The binder, a nanobody, covers a patch of strands, loops and the end of a helix on a bacterial BLUF domain-containing protein.

Target sequence: MRTIYQSTDDLGHTLRALKMTKEGHNDPVYMGLVIQDREVLFRTRENSSRDFVLQKIKEFVAGNATSLVSQPA

Starting binder: QVQLVESGGGLVQAGGSLRLSCAASGSISSFRYMGWYRQAPGKQREVVATSSVSGTTNYADSVKGRFTISRDNDKNTVDLQMNNLKPEDTADYYCRALRRSGPGNFYQYWGQGTQVTVSS

Predicted starting complex, target first:
């Protein structure tokens, strides 16, 4: 598991992308994280596209995320 | 089910002040992250201020020193005190809250917004 992208905005949101090899697979997969105040606020699903996970974490910080966990009833 | 309702918007002259409130149907102590966002006409929504579970507050550079986010447990609100308002602060203001649903996963809640207009 290796960090391949990281940036922090003026509000302390750290956007991080991780590259990893999934069990039994040769091709890498990616995961995006949004971190603030040592808390993981958002984590993408694993995805084969680096750009996809980067887009999702940027959308989360901007408040435009459509991939968040569903709200409880 | 959590509901968030913003209030306190209105028309104010430049240099003036407003206090926005975000009332929650559940206890605000359950939110690990609370943020105020704004969207001006023709612009993308942007984050303005955040309050973390540890009590750490963070602000966009454009509002530092003028805006203060706070939690008011007596009123069960998360407030945004806005001082020295400028015409560029004109926007719809939204509160956003995150409640933990599991490790690294949060339920997200939005209010419907309150309009702030700052005239010069």
């Amino acid at each position: 598991m290796r960090t391949i992208y990281q940036s922090t905005d003026d509000l302390g949101h750290t956007l991080r992308a991780l590259k990893m090899t999934k069990e039994g697979h040769n091709d890498p997969v990616y995961m995006g994280l949004v971190i603030q105040d040592r808390e993981v606020l958002f984590r993408t699903r694993e995805n084969s596209s680096r750009d996809f996970v980067l887009q999702k974490i940027k959308e989360f910080v901007a408040g435009n995320a459509t991939s968040l966990v569903s709200q409880p009833a | 089910q959590v509901q968030l309702v913003e209030s306190g918007g209105g028309l104010v002259q430049a240099g003036g002040s407003l206090r926005l409130s975000c009332a929650a149907s559940g206890s605000i102590s359950s939110f690990r992250y609370m943020g105020w966002y704004r969207q001006a006409p023709g612009k993308q929504r942007e984050v303005v201020a955040t309050s973390s579970v540890s009590g750490t507050t963070n602000y966009a550079d454009s509002v530092k020193g003028r805006f203060t986010i706070s939690r008011d447990n007596d009123k069960n609100t998360v407030d945004l005190q806005m001082n020295n308002l400028k015409p560029e602060d004109t926007a719809d203001y939204y509160c956003r809250a995150l409640r933990r649903s599991g490790p690294g996963n949060f339920y997200q809640y939005w209010g419907q917004g309150t309009q702030v207009t700052v005239s010069s």

Residues are numbered sequentially along each chain, not by an antibody scheme. All structures and binding outcomes here are computed predictions, not measurements. Each round mutates the baseline, the best design so far, and is compared with it. Mutations are always in the binder.

## Round 1

Is the predicted effect of Y33G+S52G+T56E on affinity positive, negative or null? Strongly negative. In CDR1, Y33 hydrogen-bonds to target H13 and packs against H13, Q36 and L41, which a glycine side chain cannot do. In CDR2, S52 and T56 lie by target D37, which may repel glutamate. No reliable pose emerges.

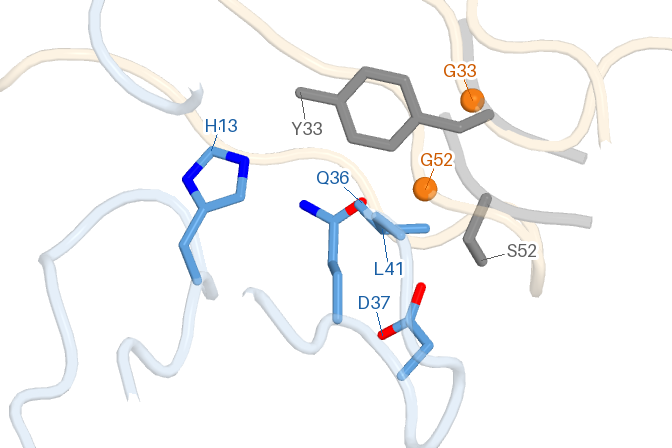
Y33G and S52G near target H13, Q36, D37 and L41, with old side chains gray, new ones orange and target residues blue. Throughout, dashed lines are the polar contacts of just the one model drawn; only those that persist from model to model count as bonds in the text.

## Round 2

Good or bad for predicted binding: T50P+R100L+P103T? Bad. Proline cannot keep T50's hydrogen bond to target Q36, nor leucine the salt bridge from R100, in CDR3, to target E39. P103 has a backbone hydrogen bond to target R43, but the variant's own contacts are uncertain.

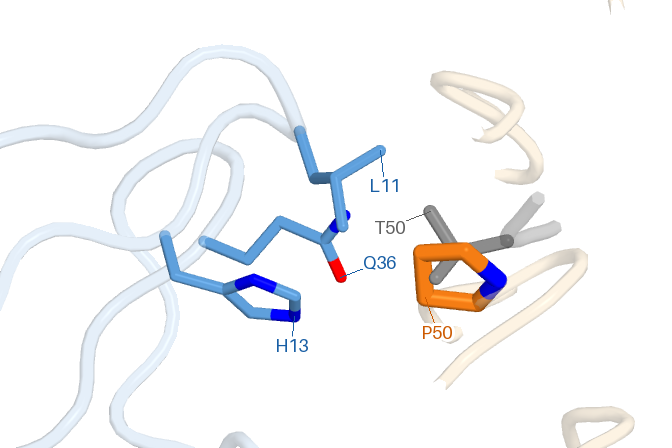
T50P beside target L11, H13 and Q36.

## Round 3

What happens to modelled binding with N58T+S101T+Y107A? It weakens. N58 rests on target L11 and Y107 on target V69, while S101 has no stable contact. Shorter side chains at 58 and 107 may give up packing, though the new pose is too uncertain to tell.

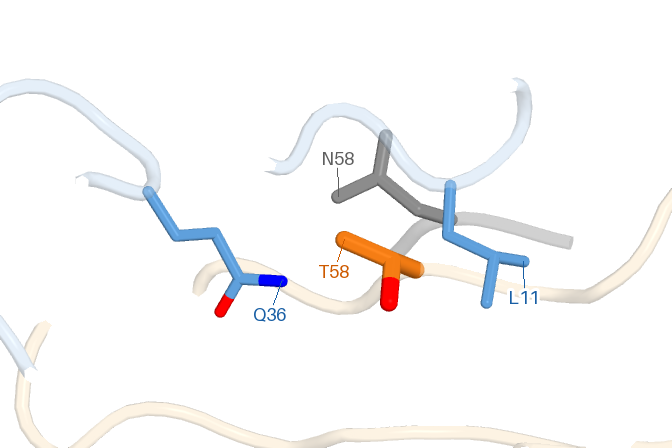
N58T beside target L11 and Q36.

## Round 4

Is the expected effect of G104Y+N105R+F106V positive, negative or null? Positive. Where glycine only grazes the target, Y104 packs against target R43, T44 and R45. Position 106 moves from target L41 to the hydrophobic F60 and L68, while R105 makes little contact. Added CDR3 packing may explain the gain, and all three mutations enter the baseline.

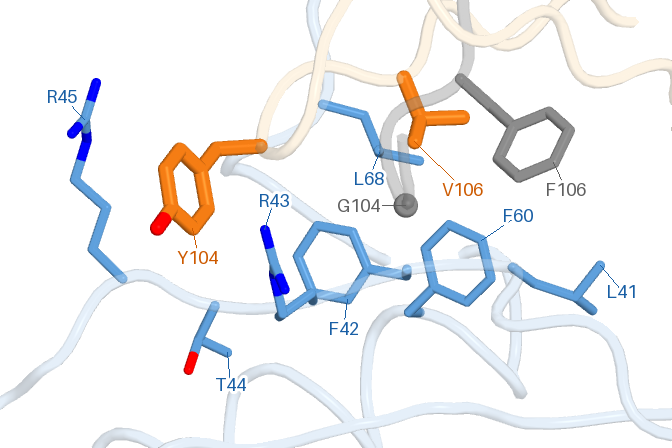
G104Y and F106V among target L41, R43, T44, R45, F60 and L68.

## Round 5

Does R32Y+Y104T+V106F help or hurt predicted binding? It helps. Position 32 trades a salt bridge with target E39 for packing on target L41 and a hydrogen bond to its backbone. T104 retains only the contact with target R45, while F106 meets target F42, F60 and A65. Aromatic rings plausibly suit these nonpolar spots. All three are carried forward.

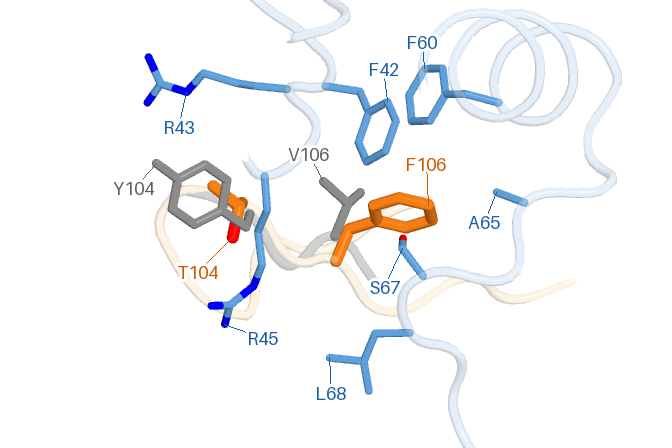
Y104T and V106F among target F42, R45, F60 and A65.

## Round 6

How does computed binding respond to P103T+Y107A+Q108E? It gets weaker. Alanine gives up Y107's packing on target L68 and S70. Q108's hydrogen bond to the backbone of target G63 also goes, perhaps because glutamate lacks the amide's donor group. Position 103 only brushes the target either way.

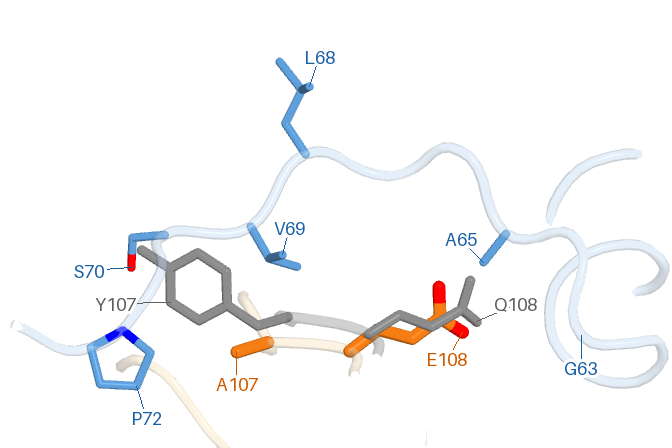
Y107A and Q108E near target G63, A65, L68 and S70.

## Round 7

Is the modelled effect of Y32D+T56K+Y109F positive, negative or null? Strongly negative. D32 loses both of tyrosine's interactions with target L41, the likeliest cause. K56 still packs against target D37, and position 109 slides from target S70 to Q71 and P72.

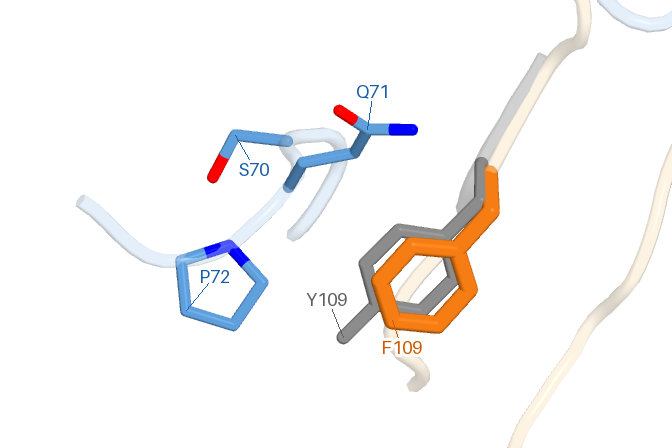
Y109F beside target S70, Q71 and P72.

## Round 8

Good or bad for predicted binding: Y33T+Y59I+Y107M? Very bad. Threonine is probably too short to span target H13 and L41 as Y33 does. Y107's ring also leaves target L68 and S70, whereas Y59 has little contact to lose. The variant cannot be placed reliably.

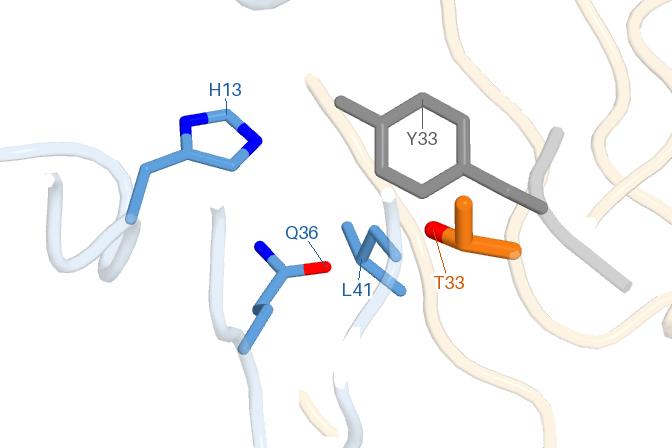
Y33T beside target H13, Q36 and L41.

## Round 9

What is expected of binding with Y33T+V53H+Y59I? It gets much weaker. Y107 stays this time, and V53 has no stable contact, yet the pose is again uncertain. Suspicion falls on the shared pair, especially Y33T, since Y59 merely skims target D10 and L11.

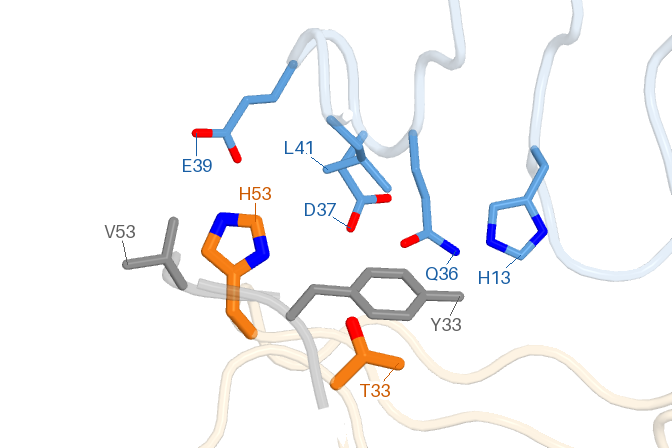
Y33T and V53H near target H13, Q36, D37, E39 and L41.

## Round 10

Is the predicted effect of Y33F+Y59F+R96Q positive, negative or null? Strongly negative. F33 keeps the ring but lacks the hydroxyl for bonding to target H13, and Y59 loses its hydroxyl too. Glutamine may fall short of R96's hydrogen bond to the backbone of target F60. With no dependable pose, either lost bond could be responsible.

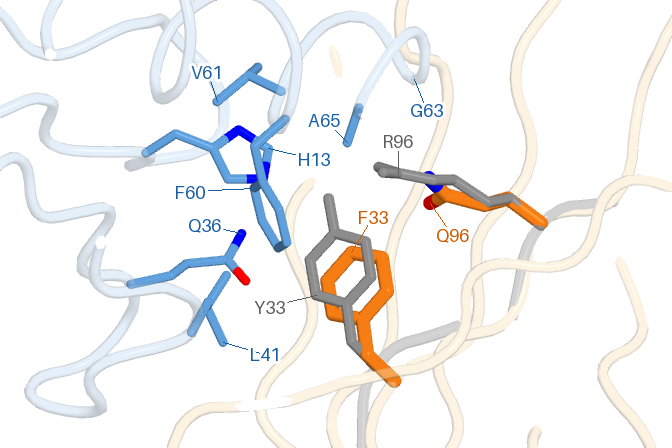
Y33F and R96Q, laid onto the baseline's pose, near target H13, L41, F60 and G63.

## Round 11

Does Y33Q+T56H+N58S help or hurt computed binding? It hurts greatly. Glutamine can hydrogen-bond but offers no ring to target H13 and L41. Serine may be too short to replace N58, which by now both packs on target L11 and bonds to target D37, T56's partner. The new contacts are uncertain.

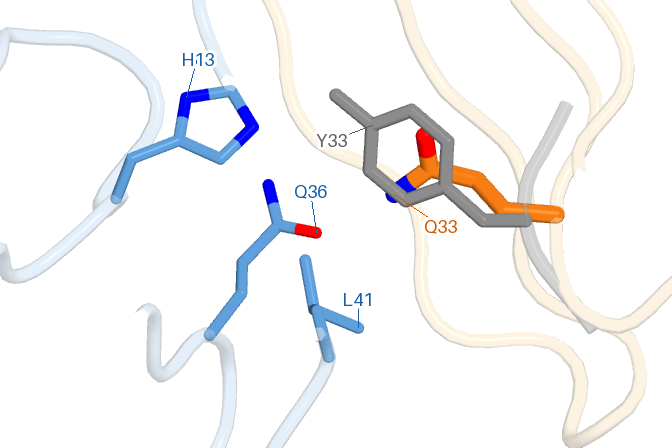
Y33Q, laid onto the baseline's pose, beside target H13, Q36 and L41.

## Round 12

What happens to predicted binding with T56H+F106I+Y109S? It improves. I106 leaves phenylalanine's partners, target F42, F60 and A65, to pack on target L68 and S70. Backbone-to-backbone hydrogen bonds now join I106 to target L68 and T104 to target S70, so isoleucine, which favors strands, may help CDR3 pair with this segment. H56 stays against target D37, and S109 lets go of S70. All three join the baseline.

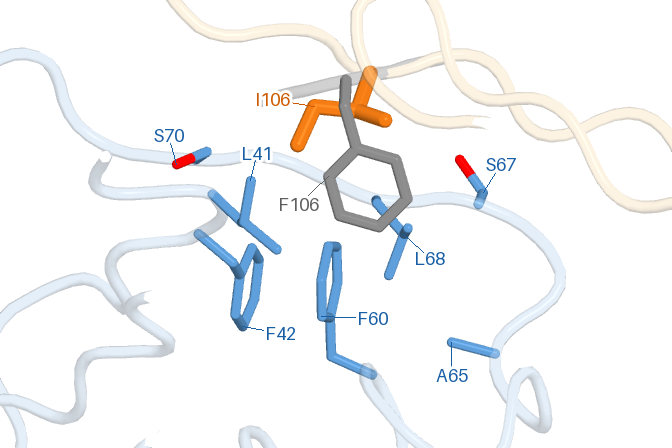
F106I among target F42, F60, A65, L68 and S70.

## Round 13

Is the expected effect of Y33N+T50Q+R96L positive, negative or null? Strongly negative. Three hydrogen-bonding residues change at once: Y33 at target H13, T50 at target Q36 and R96 at the backbone of target F60. Leucine's side chain cannot make such a bond, and the two amides probably have the wrong reach. No clear pose results.

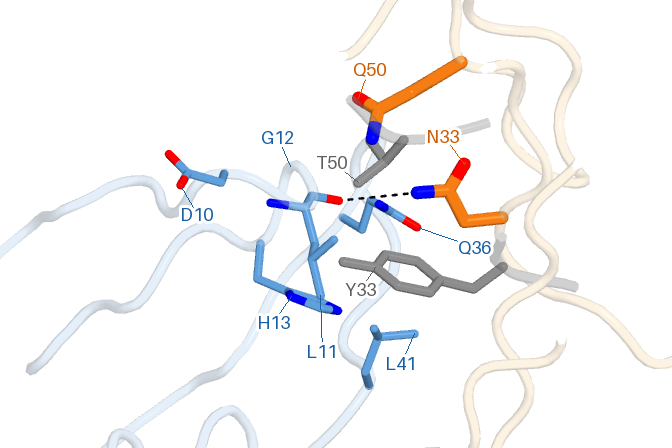
Y33N and T50Q near target L11, H13, Q36 and L41.

## Round 14

Good or bad for modelled binding: R96T+R100W+T104V? Very bad. R96 and R100 hydrogen-bond to the backbones of target F60 and V40, which short threonine and bulky tryptophan may fail to do. Valine could in principle keep T104's backbone bond to target S70, but the pose is unresolved.

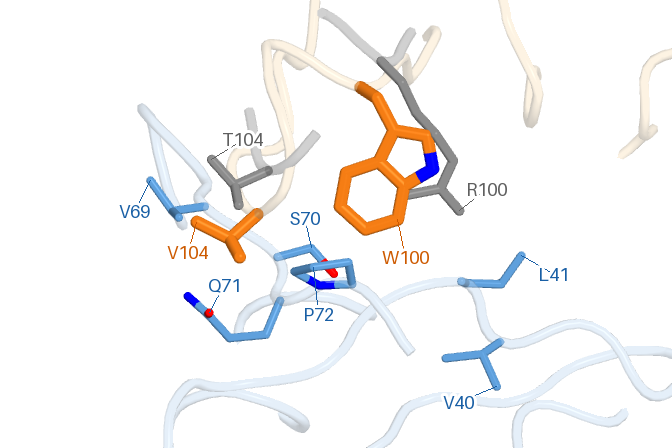
R100W and T104V, laid onto the baseline's pose, near target V40, L41 and S70.

## Round 15

How does predicted binding respond to L98N+R100G+P103R? It gets much weaker. G100 loses the bond to target V40, polar N98 replaces leucine against target F60's ring, and R103 makes only glancing contact. The pose shifts, undoing T104's bond to target S70 and I106's packing on target L68, which may add to the loss.

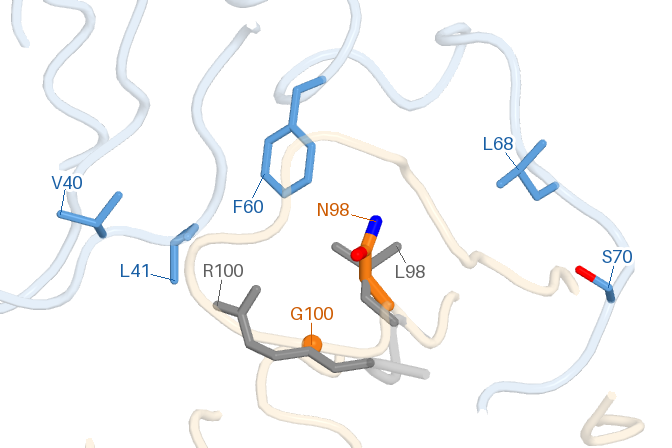
L98N and R100G near target V40, L41, F60, L68 and S70.

## Round 16

Is the computed effect of T50D+Y59S+R100K positive, negative or null? Strongly negative. D50 keeps the bond to target Q36 and adds one to target H13, but Y33 loses both its bond and its packing there, as if displaced. K100 does not hold arginine's bond to target V40 despite the same charge. Position 59 stays peripheral.

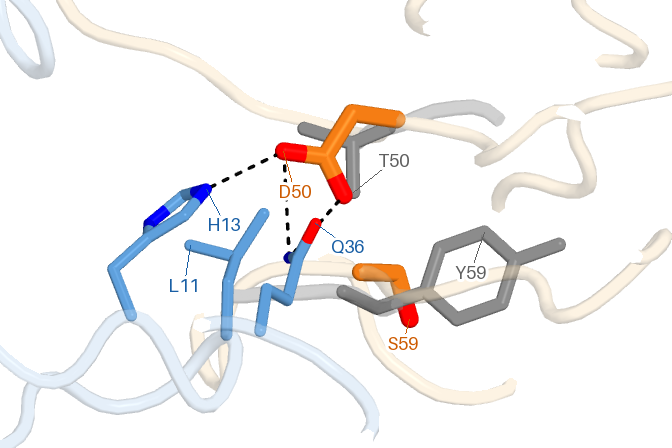
T50D and Y59S near target L11, H13 and Q36.

## Round 17

Does L98F+T104Y+I106F help or hurt predicted binding? It hurts greatly. F98 still meets target F60, but Y104 turns to target R43 and F106 to target F42, abandoning the backbone bonds to target S70 and L68. Y104 and F106 each featured in an earlier gain, so their value seems to depend on their neighbors.

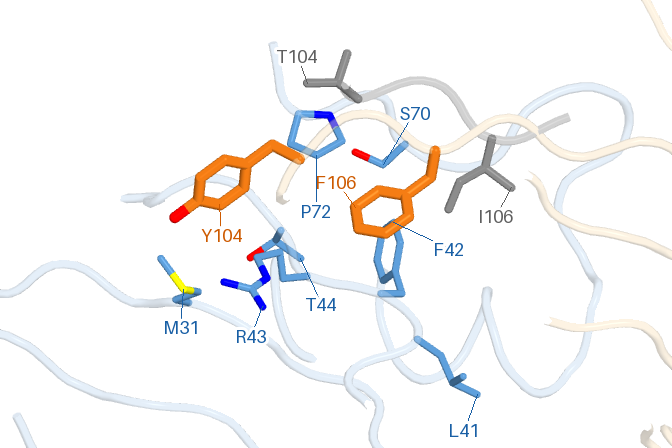
T104Y and I106F near target F42, R43 and S70.

## What the target wants

The best design comes from round 12 and is predicted to bind far better than the start, with a confidently modelled interface.

Final binder: QVQLVESGGGLVQAGGSLRLSCAASGSISSFYYMGWYRQAPGKQREVVATSSVSGHTNYADSVKGRFTISRDNDKNTVDLQMNNLKPEDTADYYCRALRRSGPTRIYQSWGQGTQVTVSS

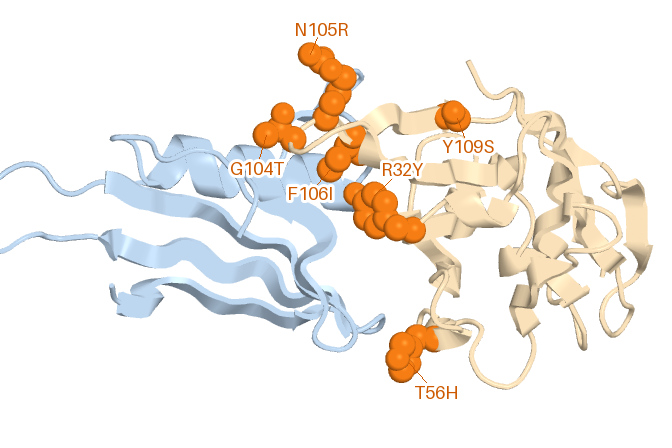
The final complex, with the target pale blue, the binder pale orange and side chains that differ from the start as orange spheres.

No mutation is tested alone, so single-position lessons are inferences. The predictions favor tyrosines at binder positions 32 and 33, covering target L41 and bonding to its backbone and to H13. They favor small, neutral T50 at target Q36, N58 between target L11 and D37, and long arginines at 96 and 100 reaching the backbones of target F60 and V40.

Elsewhere in CDR3, they favor hydrophobic L98 on target F60, with beta-branched T104 and I106 pairing along target S70 and L68. Unmutated framework residues complete the interface: V47 and A60 on target L11, and Y37, R45 and W110 around target V61 to G63.

The predictions argue against replacing Y33, R96 or R100, placing aspartate at 32 or 50, and combining bulky rings at 98, 104 and 106.